The target is CDGSH iron-sulfur domain-containing protein 1 from Trichinella, and the binder is a nanobody; residues are numbered sequentially along each chain as shown.

Target sequence: MPTFMDIARDFFIFVVGTCTGYLISKSTELGSKKEQLVNLSIEKESAKIVHSVDIEDIGELKAYCRCWRSKSFPFCDGSHTDHNINTGDNVGPLIVKRSP
Starting binder sequence: DVQLVESGGGLVQAGGSLGLSCAASGTVSSFNVMGWYRQAPGKQREMVATSYDERTTEYADSAKGRFTISRDNAKNTVYLQMNSLKPEDTAVYYCNYYDLAGGPNVEEYWGQGTQVTVSS

Co-folded model of the target and the binder:
Amino acid sequence: MPTFMDIARDFFIFVVGTCTGYLISKSTELGSKKEQLVNLSIEKESAKIVHSVDIEDIGELKAYCRCWRSKSFPFCDGSHTDHNINTGDNVGPLIVKRSP
Amino acid sequence: DVQLVESGGGLVQAGGSLGLSCAASGTVSSFNVMGWYRQAPGKQREMVATSYDERTTEYADSAKGRFTISRDNAKNTVYLQMNSLKPEDTAVYYCNYYDLAGGPNVEEYWGQGTQVTVSS
């Protein structure tokens, strides 16, 4: 009852639909994995990033990055402002200061 | 280098109001902390109010409810509106500026101060 043309059309539609679904699934999975990362680009060759600061080196005031976007990481350089504008977030630096 | 010019100080009666301003010029940055400190004779300099950005501020307990800090980033200027002044508010008021754009190298600047005297 089905012709060779009917079988070929149905097979082609199935292959295209399967490939399309696979590509959409991979795109969704990649987007989700990237969204989970906090550190997108800083020192990615290291197993983890740890910075330490001696109290004596702070002086009167220092600002530390909490957005993971600073070009001077771990110090804040104001990059959190553009991050907040682009994402609707409310991130700011950690200010460490000597009490008056 | 940053230069700070305070203005608005003077003599005022107790219960009165006074507005201070401090304009920053020179190598100013878009990432800074500005604030007001004061020092009465024989006392340590104390924080009065700090502006971390256009919306984030901190006040000393002695200033809460009476003083309001604000800033105009376009003019690199910070203001202190002082209301309900008391003789205890008599001091030299200093503008303070921290340049945070240098990351690890935070530079601190002070104005020359403006005298505020509150008479009873």

Every structure and binding effect described here is the output of computation, and none has been measured.

The first design carries F31I/Y52W. In the starting binder, F31 in CDR1 packs against C76, D77, G78 and H80 of the target, and Y52 in CDR2 packs against I95. Carrying F31I/Y52W, the binder is probably a weaker binder than the running best, by the model's prediction, so the starting sequence remains the parent. The model no longer places either new side chain reliably. Isoleucine lacks the aromatic ring that F31 lays on the target, which may contribute, but the two edits are not separated.

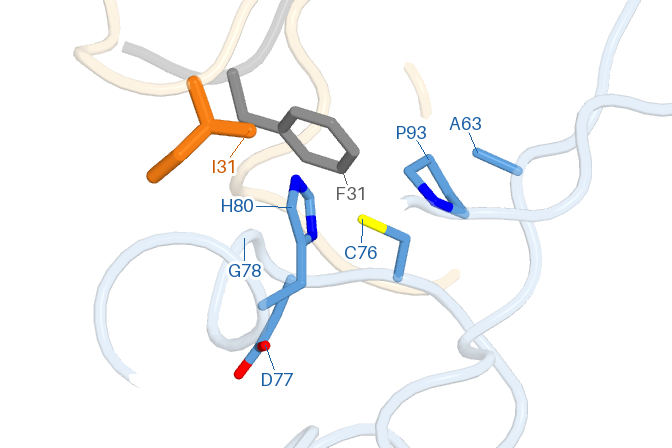
Close-up of F31I, with the old side chain in gray, the new one in orange and target residues including C76, D77, G78 and H80 in blue. Here and below, any dashes link polar atoms that lie close in one sampled model; the discussion ignores those that don't recur across predictions.

The next design carries F31Y/Y98W/L100V/P104E. F31 touches the residues listed above. The other three positions are in CDR3: Y98 packs on L61, L100 makes only slight contact with L61, A63 and C76, and P104 packs on F75 while its backbone hydrogen-bonds to K62. In terms of binding, F31Y/Y98W/L100V/P104E is predicted to be an improvement over the running best, and all four edits enter the parent sequence. Y31 now packs on H80 and P93, W98 reaches E60 as well as L61, and V100 packs on A63. E104 keeps both contacts of P104. The larger aromatic surface of tryptophan may help, though no single edit can be credited.

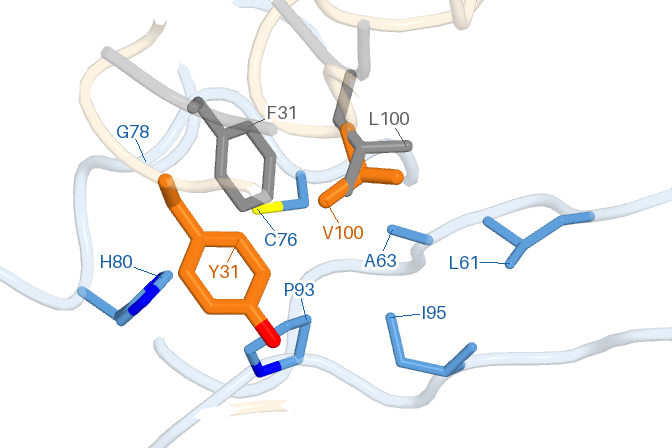
Close-up of F31Y and L100V, drawn with target residues including A63, C76, H80 and P93.

S30R is tested alone. S30, in CDR1, only grazes D77 and G78 in the parent sequence. If S30R is introduced into the binder, binding to the target is predicted to stay about the same, and the edit is not carried forward. The modelled arginine packs on G78 and forms a salt bridge with D82. Its positive charge suits that acidic residue, but the new contact brings no predicted gain here, perhaps because holding a long, flexible side chain in place has a cost.

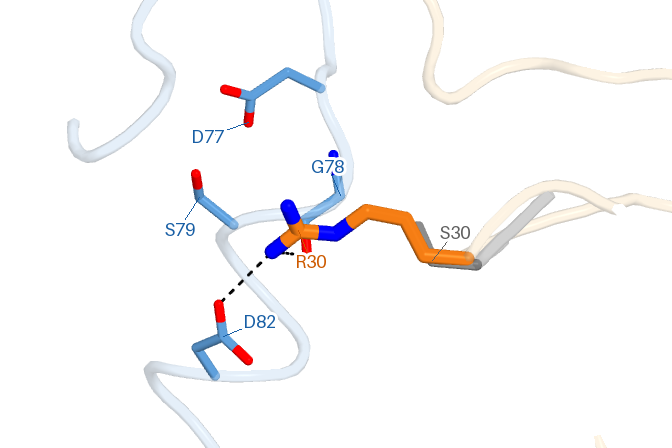
Close-up of S30R, drawn with target residues D77, G78, S79 and D82.

G103M changes a CDR3 glycine whose backbone hydrogen-bonds with the backbone of C76. Carrying G103M, the binder is probably a much weaker binder than the running best, according to the prediction, and G103 stays. The model finds no dependable placement for the methionine. A bulky side chain where glycine has none may disturb the loop's close backbone contact with the target.

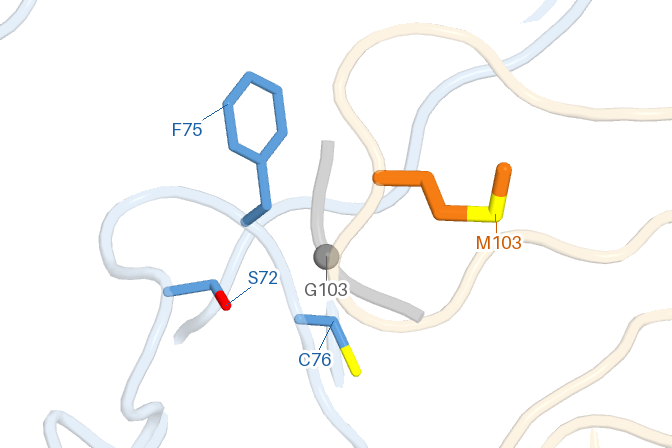
Close-up of G103M, drawn with target residues S72, F75 and C76.

A101K also falls in CDR3, where A101 packs on D77. In terms of binding, A101K is predicted to be neither a gain nor a loss relative to the running best, and the parent sequence keeps A101. K101 makes only light contact with C76 and D77. Nearby, V100 gains packing on C76, and the backbone hydrogen bond with C76 passes from G103 to G102, whose backbone also bonds to S72. These gains may simply offset the lost alanine packing; lysine's charge near D77 yields no clear benefit.

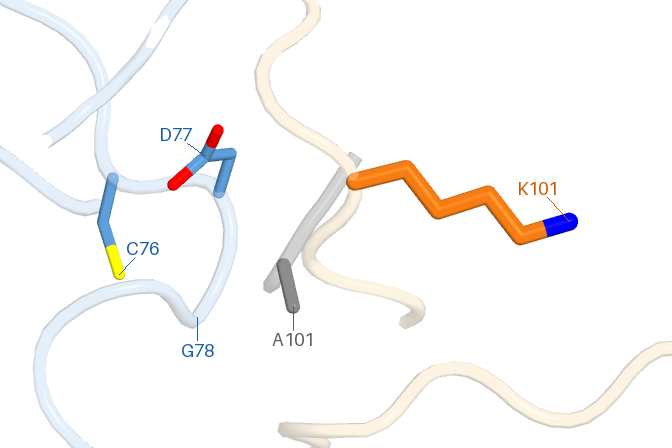
Close-up of A101K, drawn with target residues C76, D77 and G78.

S30R returns, now paired with V33I. In the parent sequence S30 still only grazes D77 and G78, while V33, also in CDR1, has no steady contact with the target. If S30R/V33I is introduced into the binder, binding to the target is predicted to improve, and both edits join the parent sequence. R30 forms salt bridges with D77 and D82, hydrogen-bonds to the backbone of D77 and packs on G78; I33 packs on L61 and I95. Since S30R alone is predicted to be neutral, the larger hydrophobic side chain at 33 probably matters, either directly or by working together with R30.

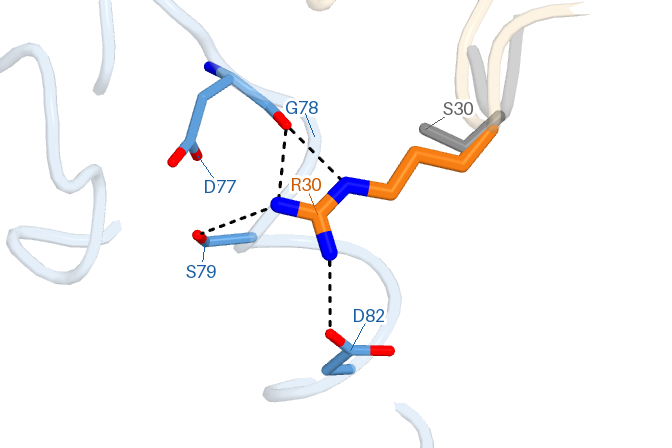
Close-up of S30R in the S30R/V33I design, drawn with target residues D77, G78, S79 and D82.

G103M is then tried again, this time in a parent sequence containing R30 and I33. G103 still makes its backbone hydrogen bond with C76. Carrying G103M, the binder is probably a stronger binder than the running best, the model predicts, and M103 is carried forward. M103 itself only brushes F75, and the G103 hydrogen bond and the A101 packing on D77 are gone. In exchange, Y31 and V100 both pack on C76, and the backbone of G102 hydrogen-bonds to S72. The benefit therefore appears to come from neighboring residues. Why the same edit is predicted to fail in the earlier parent is not explained by the contacts; it seems to depend on the surrounding sequence.

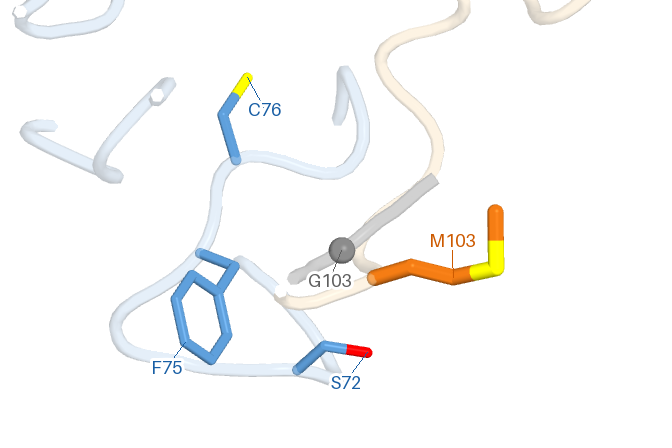
Close-up of G103M in the later parent sequence, drawn with target residues S72, F75 and C76.

E58W/V106L joins a CDR2 edit to a CDR3 edit. E58 forms a salt bridge with K97, and V106 packs on L61. In terms of binding, E58W/V106L is predicted to be a large step backward from the running best, and neither edit is kept. Neither new side chain has a trustworthy position in the model. Tryptophan cannot replace the negative charge that glutamate offers K97, a plausible reason for much of the loss, although the contribution of V106L is unknown.

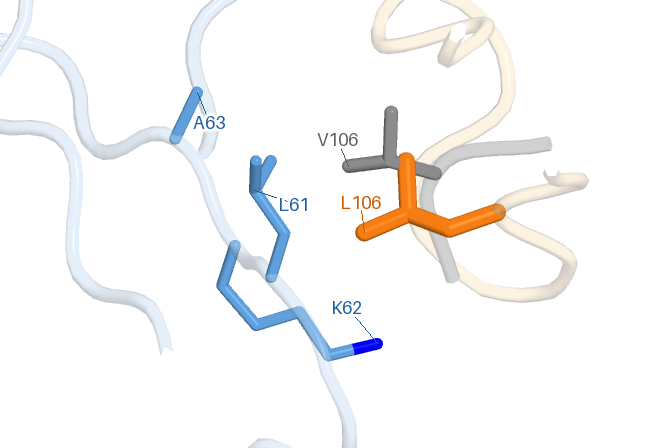
Close-up of V106L, drawn with target residues L61, K62 and A63.

E104P restores the starting residue at this CDR3 position. E104 packs on F75, and its backbone hydrogen-bonds to K62. If E104P is introduced into the binder, binding to the target is predicted to weaken greatly, so E104 stays. Proline keeps both of these contacts, and the only listed loss is the packing of Y52 on K97. The contacts alone do not account for so large a drop; losing a negative charge near the target's lysines may be part of it.

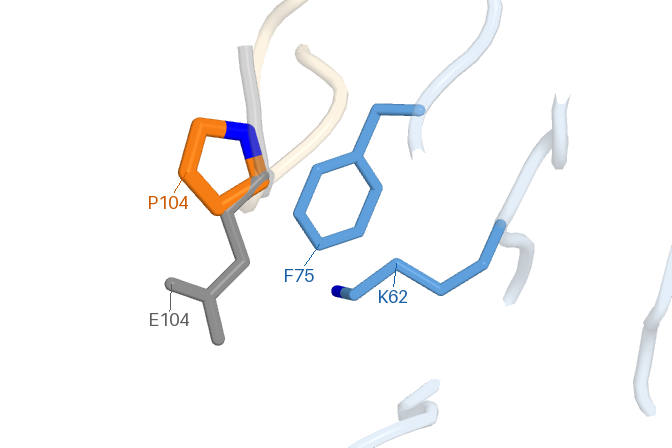
Close-up of E104P, drawn with target residues K62 and F75.

N105W replaces a CDR3 asparagine that hydrogen-bonds with K62. Carrying N105W, the binder is probably a weaker binder than the running best, again as a prediction, and N105 is retained. W105 makes only marginal contact with K62, and Y52 loses its packing on K97. The bulky, mostly nonpolar tryptophan appears to be a poor substitute for a small polar side chain beside a lysine.

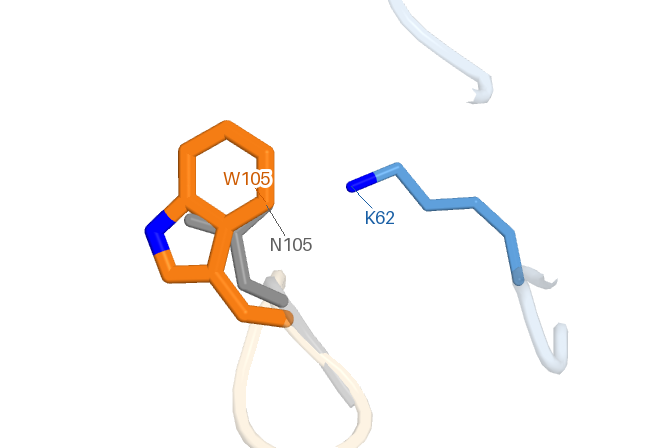
Close-up of N105W, drawn with target residue K62.

R30L/Y31L changes two adjacent CDR1 residues. In the parent sequence R30 forms salt bridges with D77 and D82, hydrogen-bonds to the backbone of D77 and to S79, and packs on G78. Y31 packs on C76, H80 and P93. In terms of binding, R30L/Y31L is predicted to be a large step backward from the running best, and the parent is unchanged. The model settles on no clear position for either leucine. Leucine has neither arginine's charge nor tyrosine's ring, so both kinds of contact are probably lost.

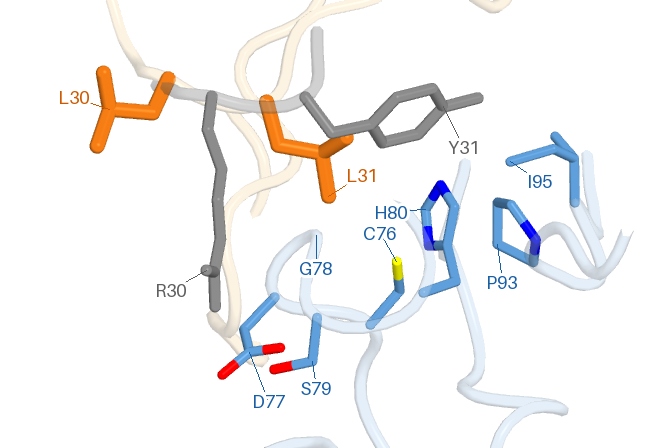
Close-up of R30L and Y31L, drawn with target residues including D77, G78, H80 and P93.

R30G/Y31W covers the same pair, with the same contacts at stake, but keeps an aromatic residue at 31. If R30G/Y31W is introduced into the binder, binding to the target is predicted to weaken greatly, and both parent residues remain. Again the new residues cannot be placed with confidence. Glycine removes the positive charge facing D77 and D82, and an aromatic ring at 31 evidently does not make up for the combined change.

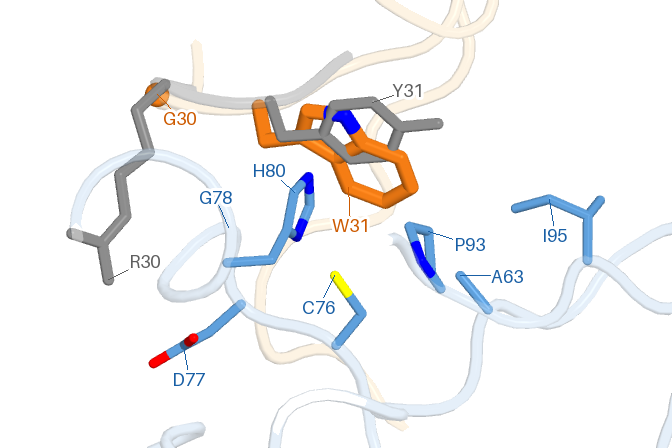
Close-up of R30G and Y31W, drawn with target residues including C76, D77, H80 and P93.

R30G/Y31F/I33P/V106T extends the change across CDR1 and into CDR3. Besides the R30 and Y31 contacts, it affects I33, which packs on L61 and I95, and V106, which packs on L61. Carrying R30G/Y31F/I33P/V106T, the binder is probably a much weaker binder than the running best, by prediction, and none of the four is kept. No reliable contacts can be read for the new residues. Lost charge at 30 and less hydrophobic surface near L61 are likely contributors, but the edits cannot be told apart.

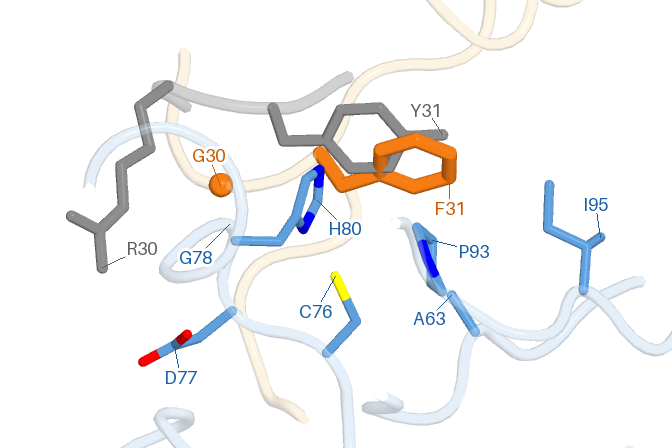
Close-up of R30G and Y31F, drawn with target residues including C76, D77, H80 and P93.

R30H/W98Y pairs CDR1 with CDR3. R30 has the contacts already described, and W98 packs on E60 and L61. In terms of binding, R30H/W98Y is predicted to be a step backward from the running best, and the parent sequence stands. H30 retains only packing on G78, and Y98 only packing on L61. Y31 gains G78, but I33 loses I95, Y52 loses K97 and V100 loses A63. Histidine is shorter than arginine and usually carries little charge, which fits the missing salt bridges.

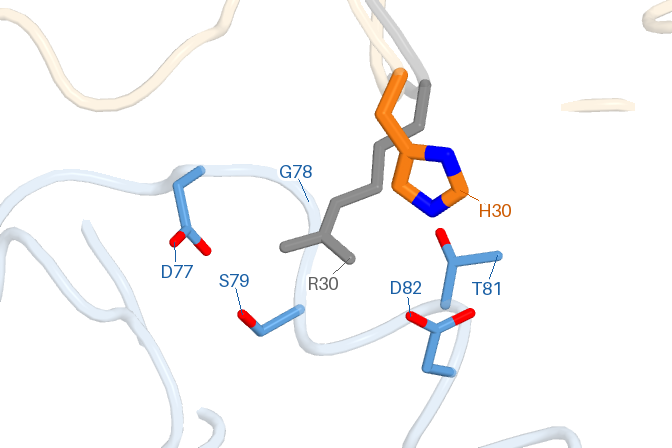
Close-up of R30H, drawn with target residues including D77, G78, S79 and D82.

R30W/Y31K/V100A/G102S alters two residues in each of CDR1 and CDR3. V100 packs on A63 and C76, and the backbone of G102 hydrogen-bonds to S72 and with the backbone of C76; R30 and Y31 are as before. If R30W/Y31K/V100A/G102S is introduced into the binder, binding to the target is predicted to weaken greatly, so all four parent residues stay. The interface is not modelled with confidence. The design gives up arginine's charge, tyrosine's ring and some of valine's bulk together, which may explain the size of the loss without assigning it.

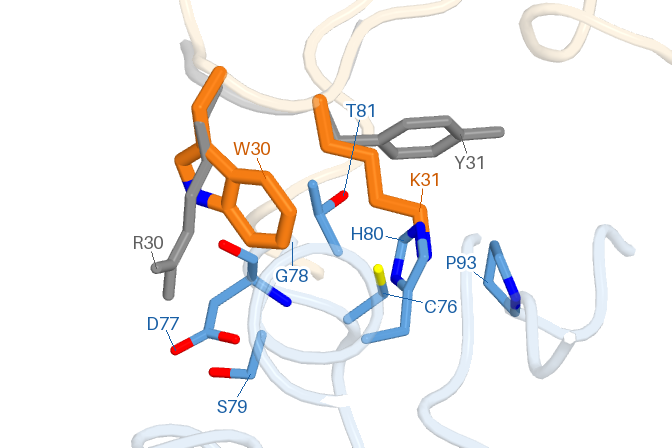
Close-up of R30W and Y31K, with the variant laid onto the earlier design's pose and target residues including D77, S79, H80 and P93 drawn.

I33M/E58L/G102Q/N105Y touches all three CDRs. The contacts at stake are I33 with L61 and I95, E58 with K97, the G102 backbone with S72 and C76, and N105 with K62. Carrying I33M/E58L/G102Q/N105Y, the binder is probably a much weaker binder than the running best, the model predicts, and the parent is unchanged. None of the new side chains is placed dependably. The loss of E58's charge opposite K97 is a likely factor, among others that cannot be separated.

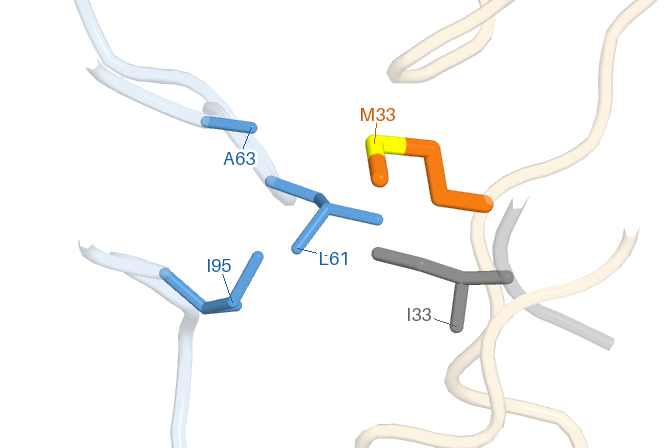
Close-up of I33M, drawn with target residues L61, A63 and I95.

The last design carries Y31V/Y52L/M103Q/N105H. Y31 packs on C76, H80 and P93; Y52 packs on I95 and K97; M103 brushes F75; and N105 hydrogen-bonds with K62. In terms of binding, Y31V/Y52L/M103Q/N105H is predicted to be a large step backward from the running best, and no edit is retained. V31 packs on C76 and D77 but loses H80 and P93, while L52, Q103 and H105 make only faint contacts. V100 gains L61, yet R30 loses its bonds to D77 and S79. Replacing two aromatic residues with smaller aliphatic ones probably contributes.

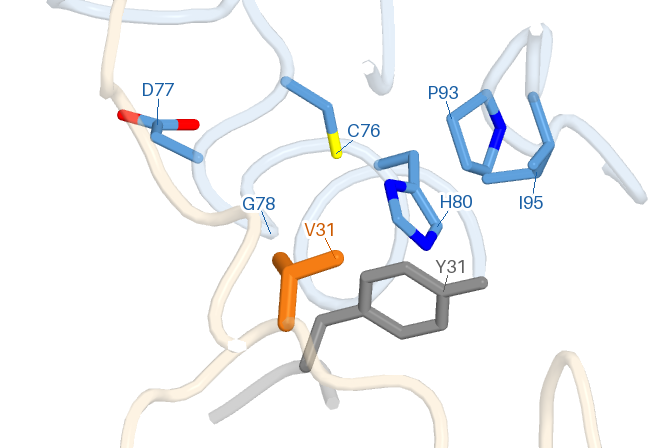
Close-up of Y31V, drawn with target residues including C76, D77, H80 and P93.

The overall best is therefore the parent sequence reached with the second G103M design. It differs from the start by S30R, F31Y, V33I, Y98W, L100V, G103M and P104E, and is predicted to bind far better, with moderate confidence in its modelled interface.

Final binder sequence: DVQLVESGGGLVQAGGSLGLSCAASGTVSRYNIMGWYRQAPGKQREMVATSYDERTTEYADSAKGRFTISRDNAKNTVYLQMNSLKPEDTAVYYCNYWDVAGMENVEEYWGQGTQVTVSS

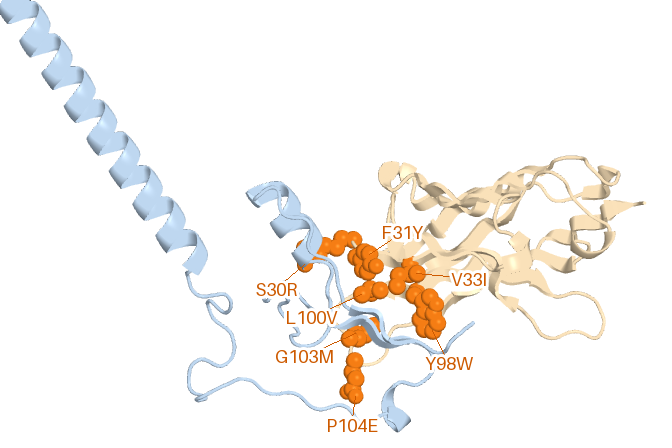
The whole final complex, with the target in pale blue, the binder in pale orange and the side chains that differ from the start as orange spheres.

The predictions favor a binder that meets the target's C76–H80 stretch with CDR1 and CDR3 together. Position 30 favors arginine, whose charge suits D77 and D82, but only in a supporting sequence: alone it is neutral, and its replacements were all tested alongside other edits. Position 31 favors tyrosine against C76, H80 and P93, with the same caveat. Position 33 favors a branched hydrophobic residue, isoleucine, against L61 and I95.

In CDR2, an aromatic residue at 52 and an acidic one at 58, opposite K97, look worth keeping, though neither was tested alone. In CDR3, tryptophan at 98 and valine at 100 supply hydrophobic contact around L61, A63 and C76, and a small hydrophobic residue at 106 adds to it. G102 offers backbone hydrogen bonds. The clearest single-edit evidence favors glutamate over proline at 104 and asparagine over tryptophan at 105, both near K62. Methionine at 103 is favored only once R30 and I33 are present.

What the predictions advise against is giving up charge opposite D77, D82 or K97, trading the aromatic residues at 31 and 52 for aliphatic ones, and placing bulk at 105. They also suggest retesting an edit when its surroundings change, since G103M reverses its predicted effect.